User: The surface this binder covers is a patch of strands and acidic loops, with a helix at its edge, on the dinitrogenase iron-molybdenum cofactor biosynthesis protein from Flexistipes.

Target: MRISIPLINNEVSDHFGGADSFFVADIADDGEIVREFTQTPPEHAPGVYPKWLKSENVDILLTKSIGGRAKVFLNDYGIKVITGINNDKPVKIVSEYLKGNVNSSNEFCAGSGNCSEH

Starting binder: SLGLERIREAAKTLEDKEAGRELVRLFEKAEREVKKVKREDMRELRRKIYREMYQIQEKYGLSPEAKVFDVFIRETERLFRERARELAQ

The predicted pose of the binder on its target:
């Protein structure tokens, strides 16, 4: 499983589309983080980041916020979008997500999240 | 095995051919060890395999974002998933 977090200046970005890099974590089936790195995306344009995240086999995006159109692209690619994450070290955000998401019904709801009746 | 062939193919992108050969050897060893691992030992064996993967990365100065690691982790998790299914039967 692969989880990604948009970054700006090596800190969690306020907005998905404002990112200059992405934190990536690979998760073993037992829930341990077995690899982490930062990757530079292609030059930003409409639809580029969602398509690139799909090509990088990202399963889950954790972000503070994301535009509705970008979220639709990600969902169409089968990428789960979790919004409303806090400022913290990216690896800690991933760890806390994994602890809170042991079973599928622990989905995070944010303004652009699916579990907010949208 | 099919996992081994996938790792060989991904390793072709590495400039250092010996690094690729060491990753292939590690996966061959992992295949043998995972095939016989007991449920209580699975976590320790998984940690050992990935520690050895990181030792190879460090030894050859490989980029942590190298695509060969994508394939290595995916195929290793496939081994453990198959073993877990066997042990559940």

How do they meet?

Reply: The binder uses helices 3 and 4 and the loop between them. All structures and effects here come from a prediction model's assessment of the interface, with nothing measured in a lab. Each mutant changes the best binder so far, called the template.

User: The first mutant has R to N at position 47 and E to A at position 77. What do the original residues do?

Reply: R47 forms a salt bridge with target E32, while E77 rests on target A28 and hydrogen-bonds to the backbone of target D29. The mutant is expected to be a much weaker binder. It has no reliable placement, and either change could be responsible.

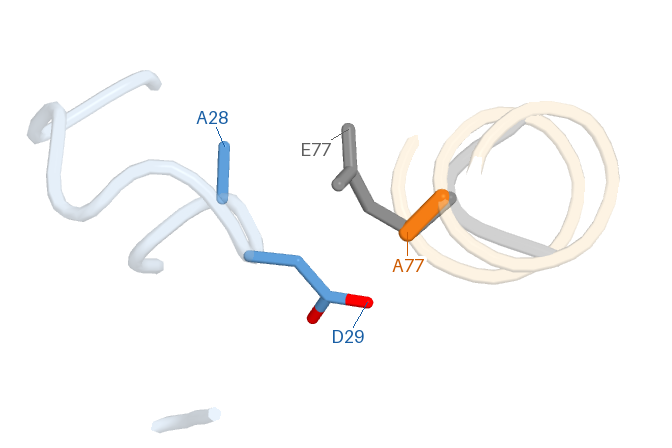
E to A at position 77 near target A28 and D29, overlaid on the template's pose, with the old side chain gray, the new orange and target residues blue. Only one of the repeated predictions is pictured each time, with dashes for its possible hydrogen bonds; the description keeps to bonds found in a majority of the models.

User: What about R to Q at position 74?

Reply: R74, in helix 4, only grazes target N57. Predicted binding is about the same. Glutamine makes no lasting contact, so that touch seems dispensable. The template stays.

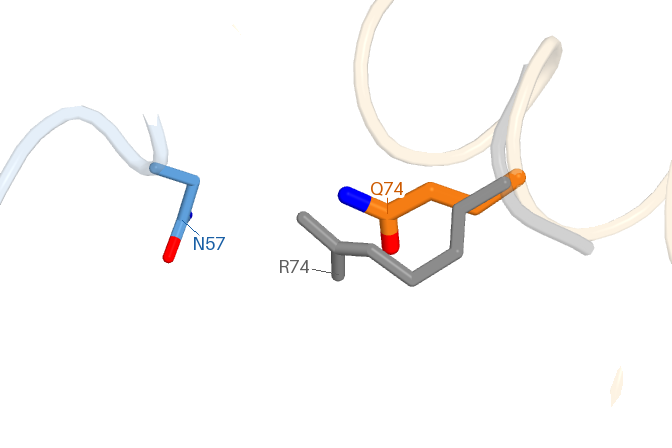
R to Q at position 74, with target N57.

User: And E to M at position 65?

Reply: This loop residue lies against target F37. A far weaker binder is expected, with no dependable pose. Although methionine often suits aromatic neighbors, glutamate apparently offers something beyond packing.

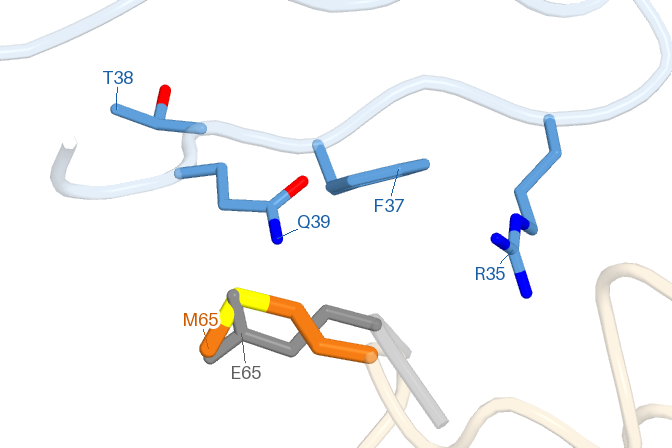
E to M at position 65, with target R35, F37, T38 and Q39.

User: How does R to M at position 46 fare?

Reply: R46, in helix 3, lies against target D30 and pairs with its charge. The mutant is expected to bind much more weakly. The model cannot settle on a pose, probably because methionine keeps much of the length but loses the salt bridge.

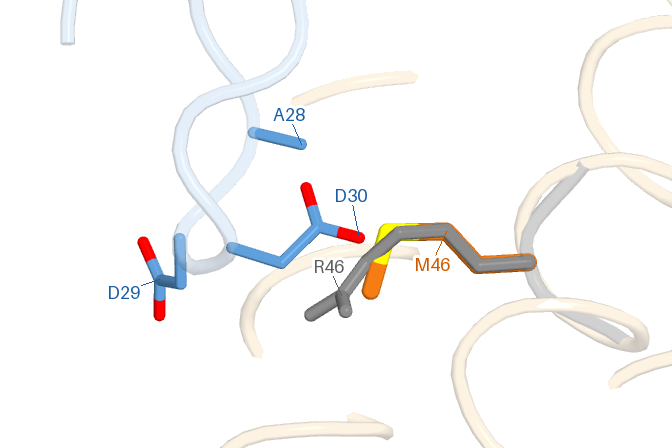
R to M at position 46 near target A28, D29 and D30, overlaid on the template's pose.

User: Next is E to R at position 77.

Reply: E77 hydrogen-bonds to target D29's backbone despite their like charges. Reversing its charge gives a much weaker predicted binder. No clear pose emerges, perhaps because arginine cannot accept a backbone hydrogen bond as glutamate can.

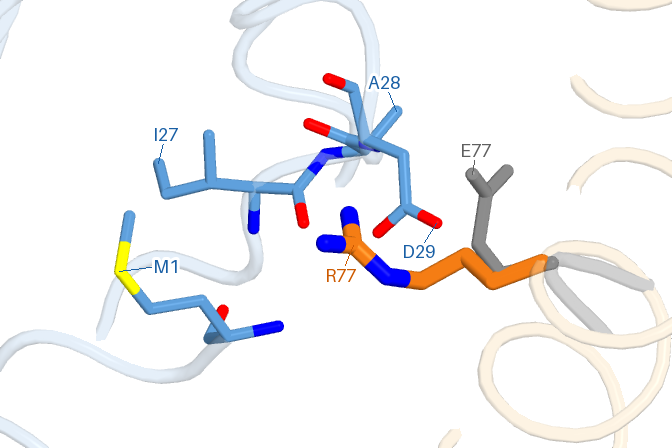
R replacing E at position 77 near target I27, A28 and D29, overlaid on the template's pose.

User: Suppose E to D at position 65 comes with E to I at position 77?

Reply: These glutamates touch target F37 and target A28 and D29, respectively. Expect a far weaker binder, without a trustworthy pose. Aspartate shortens the reach and isoleucine removes a polar group, but their effects cannot be separated.

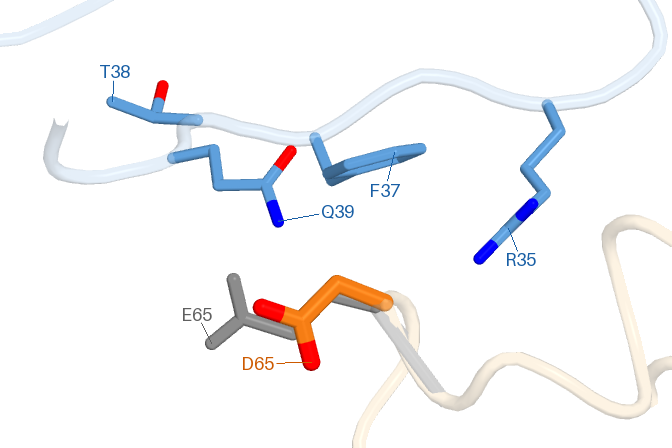
E to D at position 65 near target R35 and F37, overlaid on the template's pose.

User: And E to L at position 77 alone?

Reply: Besides its hydrogen bond, E77 has that nonpolar contact with target A28. With leucine, expected binding is much weaker and the placement uncertain. Packing alone apparently cannot replace the hydrogen bond.

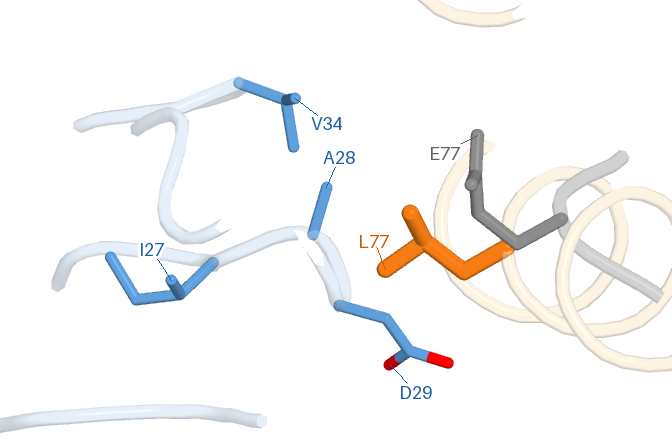
E to L at position 77, with target I27, A28, D29 and V34.

User: What about E to P at both positions 65 and 77?

Reply: E65 meets target F37 from the loop, and E77 meets target A28 and D29 from helix 4. This is expected to be a much weaker binder. No convincing complex forms. Proline could disrupt the helix, though the loop change may also contribute.

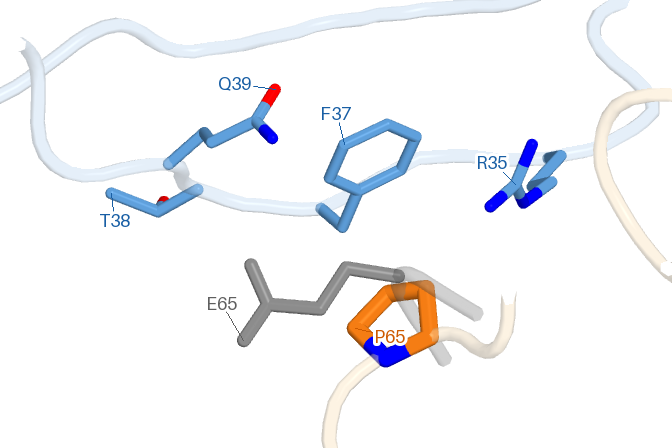
E to P at position 65 near target R35 and F37, overlaid on the template's pose.

User: Now A to V at position 66 with D to W at position 70?

Reply: A66's backbone hydrogen-bonds to target R35. D70 forms salt bridges with target R2 and R35 but sits near the acidic D26 and E56. Expected binding is essentially unchanged, so the template stays. V66 only brushes R35, while W70 leans on target R2 and N57. Binder P64 gains contact with target F37, and binder K67 loses its bridge to target E56. New packing and less repulsion may offset the losses.

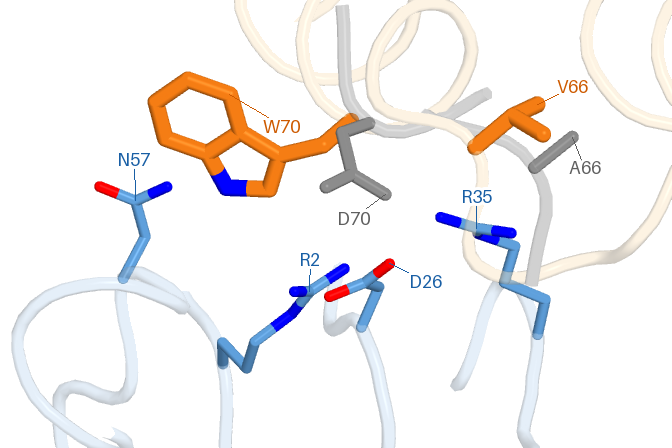
A to V at position 66 and D to W at position 70, with target R2, D26, R35 and N57.

User: What does E to K at position 28 do?

Reply: Binder E28, in helix 2, has no stable target contact. The mutant is expected to be a stronger binder and becomes the template. K28 makes none either, so contacts do not explain the gain.

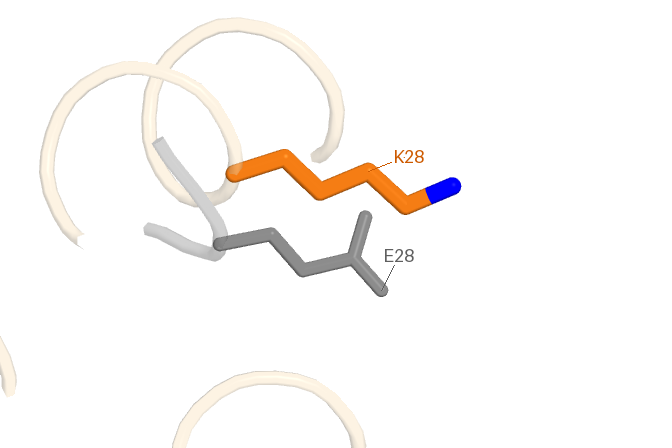
E to K at position 28, with no target residue close enough to draw.

User: Then R to F at position 46 with F to M at position 69?

Reply: R46 pairs with target D30, and F69 lies along target R35. The prediction is a far weaker binder with no reliable pose. Losing the salt bridge is a plausible cause, as with methionine at 46, but position 69 may matter too.

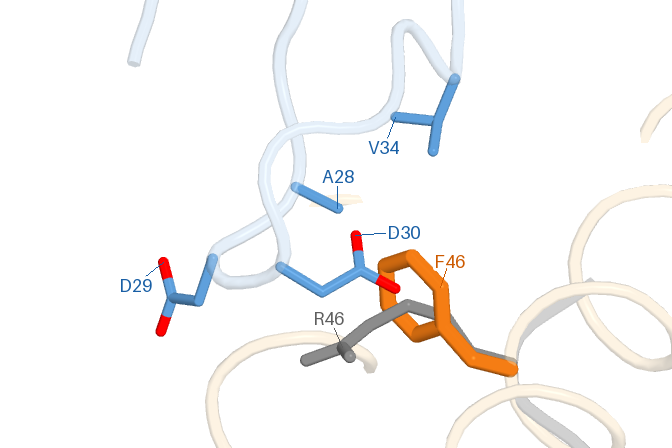
R to F at position 46 near target D29 and D30, overlaid on the template's pose.

User: How about A to Y at position 66 and F to Y at position 69?

Reply: Both touch target R35, A66 through its backbone and F69 through packing. A much weaker binder is expected. Yet the tyrosines preserve those interactions, leaving the drop unexplained.

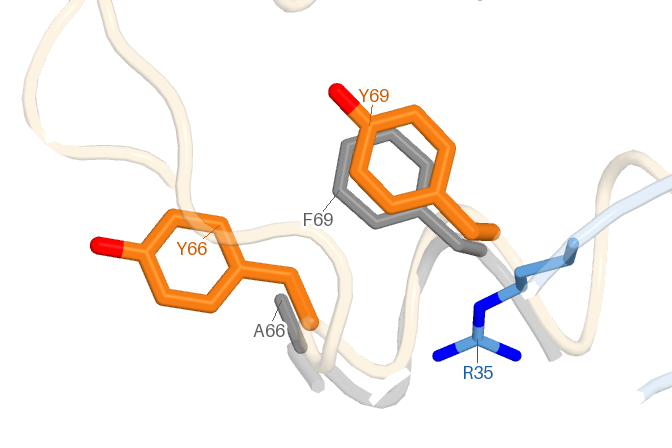
Tyrosines replacing A66 and F69, with target R35.

User: And Y to K at position 54?

Reply: In the current template, Y54 of helix 3 rests on target V34 and hydrogen-bonds to the backbone of target V34 and R35. The mutant is expected to be a stronger binder and is the new template. K54 has no persistent contact, but binder P64 now meets target F37. Removing the ring may let the loop settle better.

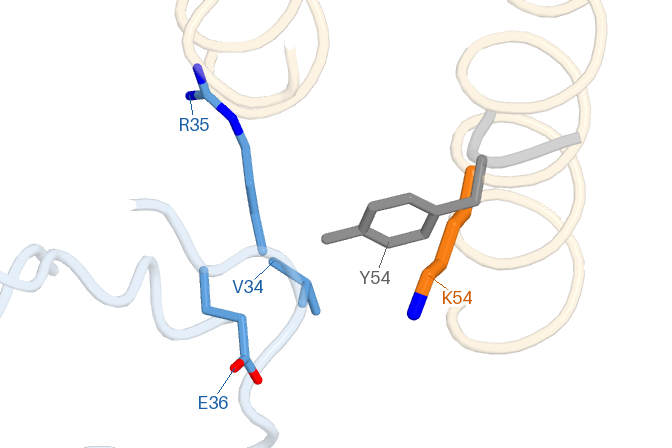
Y to K at position 54, with target V34, R35 and E36.

User: What happens with I to K at position 73?

Reply: I73, in helix 4, nestles against target D26, V34 and R35. Predicted binding is far weaker, with no settled pose. A charged side chain probably fits poorly against V34 and beside R35, even with D26 nearby.

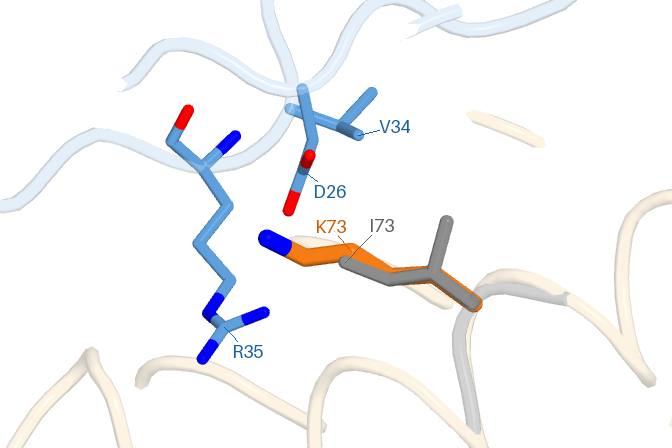
I to K at position 73 near target D26, V34 and R35, overlaid on the template's pose.

User: And R to K at position 6?

Reply: R6, in helix 1, has no regular target contact. The mutant should be a comparable binder and is not kept. K6 also stays clear, although binder R81 gains packing against target D29.

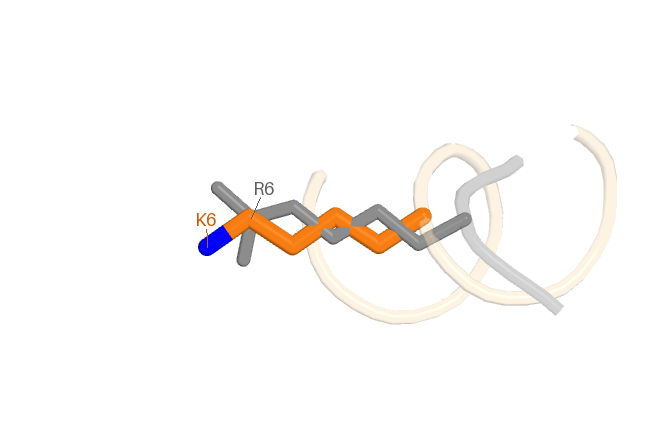
R to K at position 6, with no target residue close enough to draw.

User: What about E to P at position 65 by itself?

Reply: In this template, E65 touches target F37 and its backbone hydrogen-bonds to target R35. A weaker binder is expected. P65 still meets F37, but binder residues 65, 66 and 69 lose their interactions with R35, while K54 gains a hydrogen bond to target V34's backbone. Proline lacks a backbone NH and may reshape the loop.

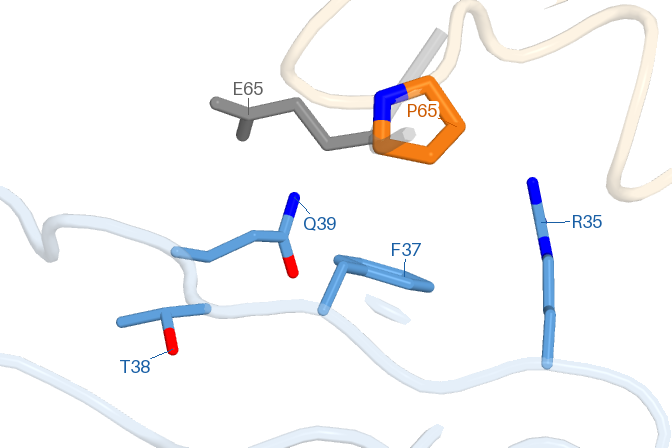
E to P at position 65, with target R35, F37, T38 and Q39.

User: And K to E at position 28, restoring the original residue?

Reply: K28 is away from the interface. Expected binding hardly moves, and E28 makes no contact either. That casts doubt on how much the lysine contributes, but it stays in the template.

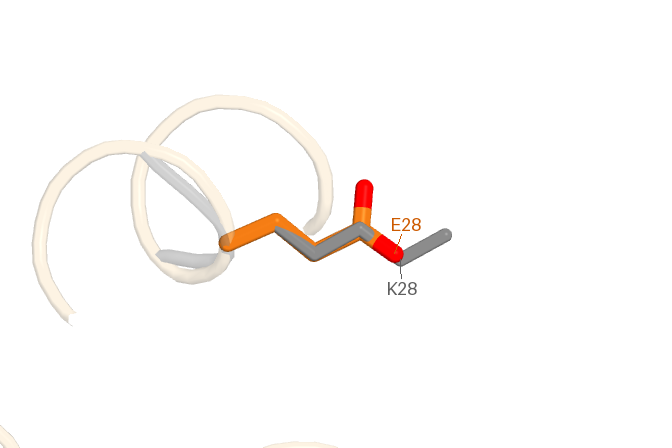
K to E at position 28, with the old binder overlaid on the new pose and no target residue close enough to draw.

User: How does A to E at position 66 do?

Reply: A66 holds target R35 through its backbone. This mutant is expected to be a much weaker binder. E66 keeps no stable contact. Since valine was tolerated alongside W70, glutamate's length or charge may be the problem.

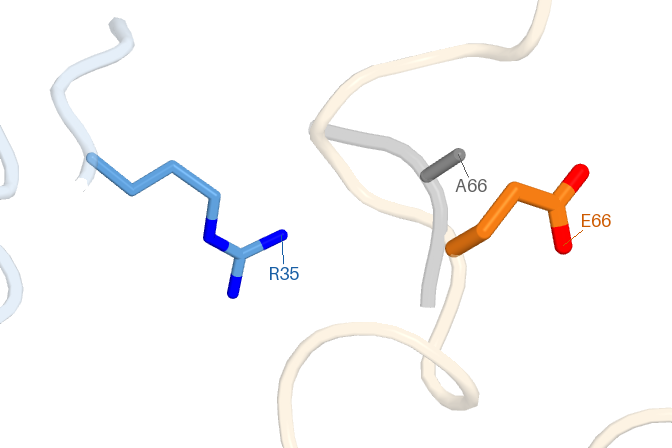
A to E at position 66, with target R35.

User: And S to P at position 63 with I to Y at position 73?

Reply: S63, in the loop, has no sustained contact, while I73 sits against target D26, V34 and R35. The pair is expected to make a stronger binder and becomes the template. P63 stays off the target. Y73 lies against target D26, I27 and V34 and hydrogen-bonds to the backbone of target M1 and I27. Binder R46 also reaches target A28, while binder D70 sits near the like-charged target E56. Tyrosine's ring and hydroxyl plausibly help, but proline may also stiffen the loop, and neither is tested alone.

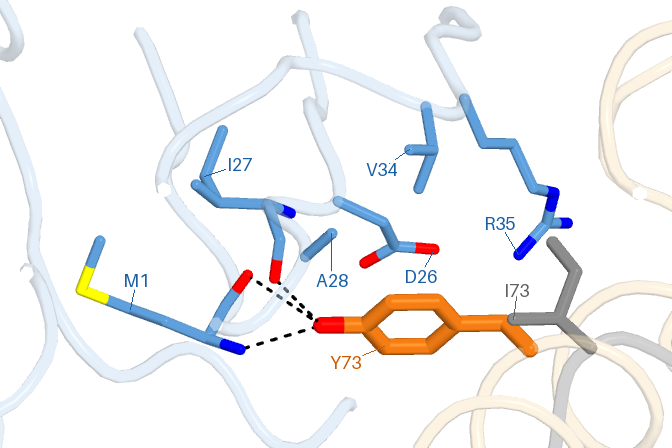
I to Y at position 73, with target M1, D26, I27, A28, V34 and R35.

User: Which design is best overall?

Reply: This one, carrying K28, K54, P63 and Y73, is expected to be a much stronger binder than the start, with a confidently modelled interface: SLGLERIREAAKTLEDKEAGRELVRLFKKAEREVKKVKREDMRELRRKIYREMKQIQEKYGLPPEAKVFDVFYRETERLFRERARELAQ

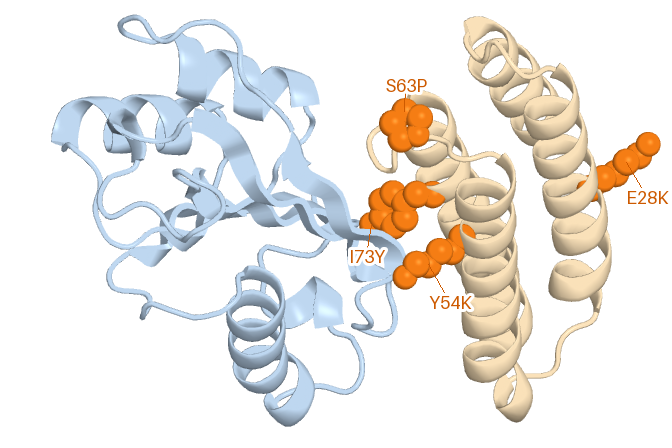
The final complex, with the target pale blue, the binder pale orange and side chains that differ from the start as orange spheres.

User: So what does this target want from a binder?

Reply: The predictions favor arginines facing its acidic loop, most clearly binder R46 against target D30. Binder R43 and R47 pair with target E32, and R81 with target D29, though none is tested alone. At binder position 77 they favor glutamate, which reaches target D29's backbone.

Along the target's strands, they favor tyrosine at binder position 73, together with P63, and lysine over tyrosine at 54. Binder Y50 and F69 cover target V34 and R35, while the loop of P64, E65 and a small residue at 66 lies along target R35 and F37. Binder positions 6 and 74 tolerate the changes tried, and D70's salt bridges appear replaceable.

The predictions argue against nonpolar residues at 46, lysine at 73, arginine or leucine at 77, methionine or proline at 65, and glutamate at 66.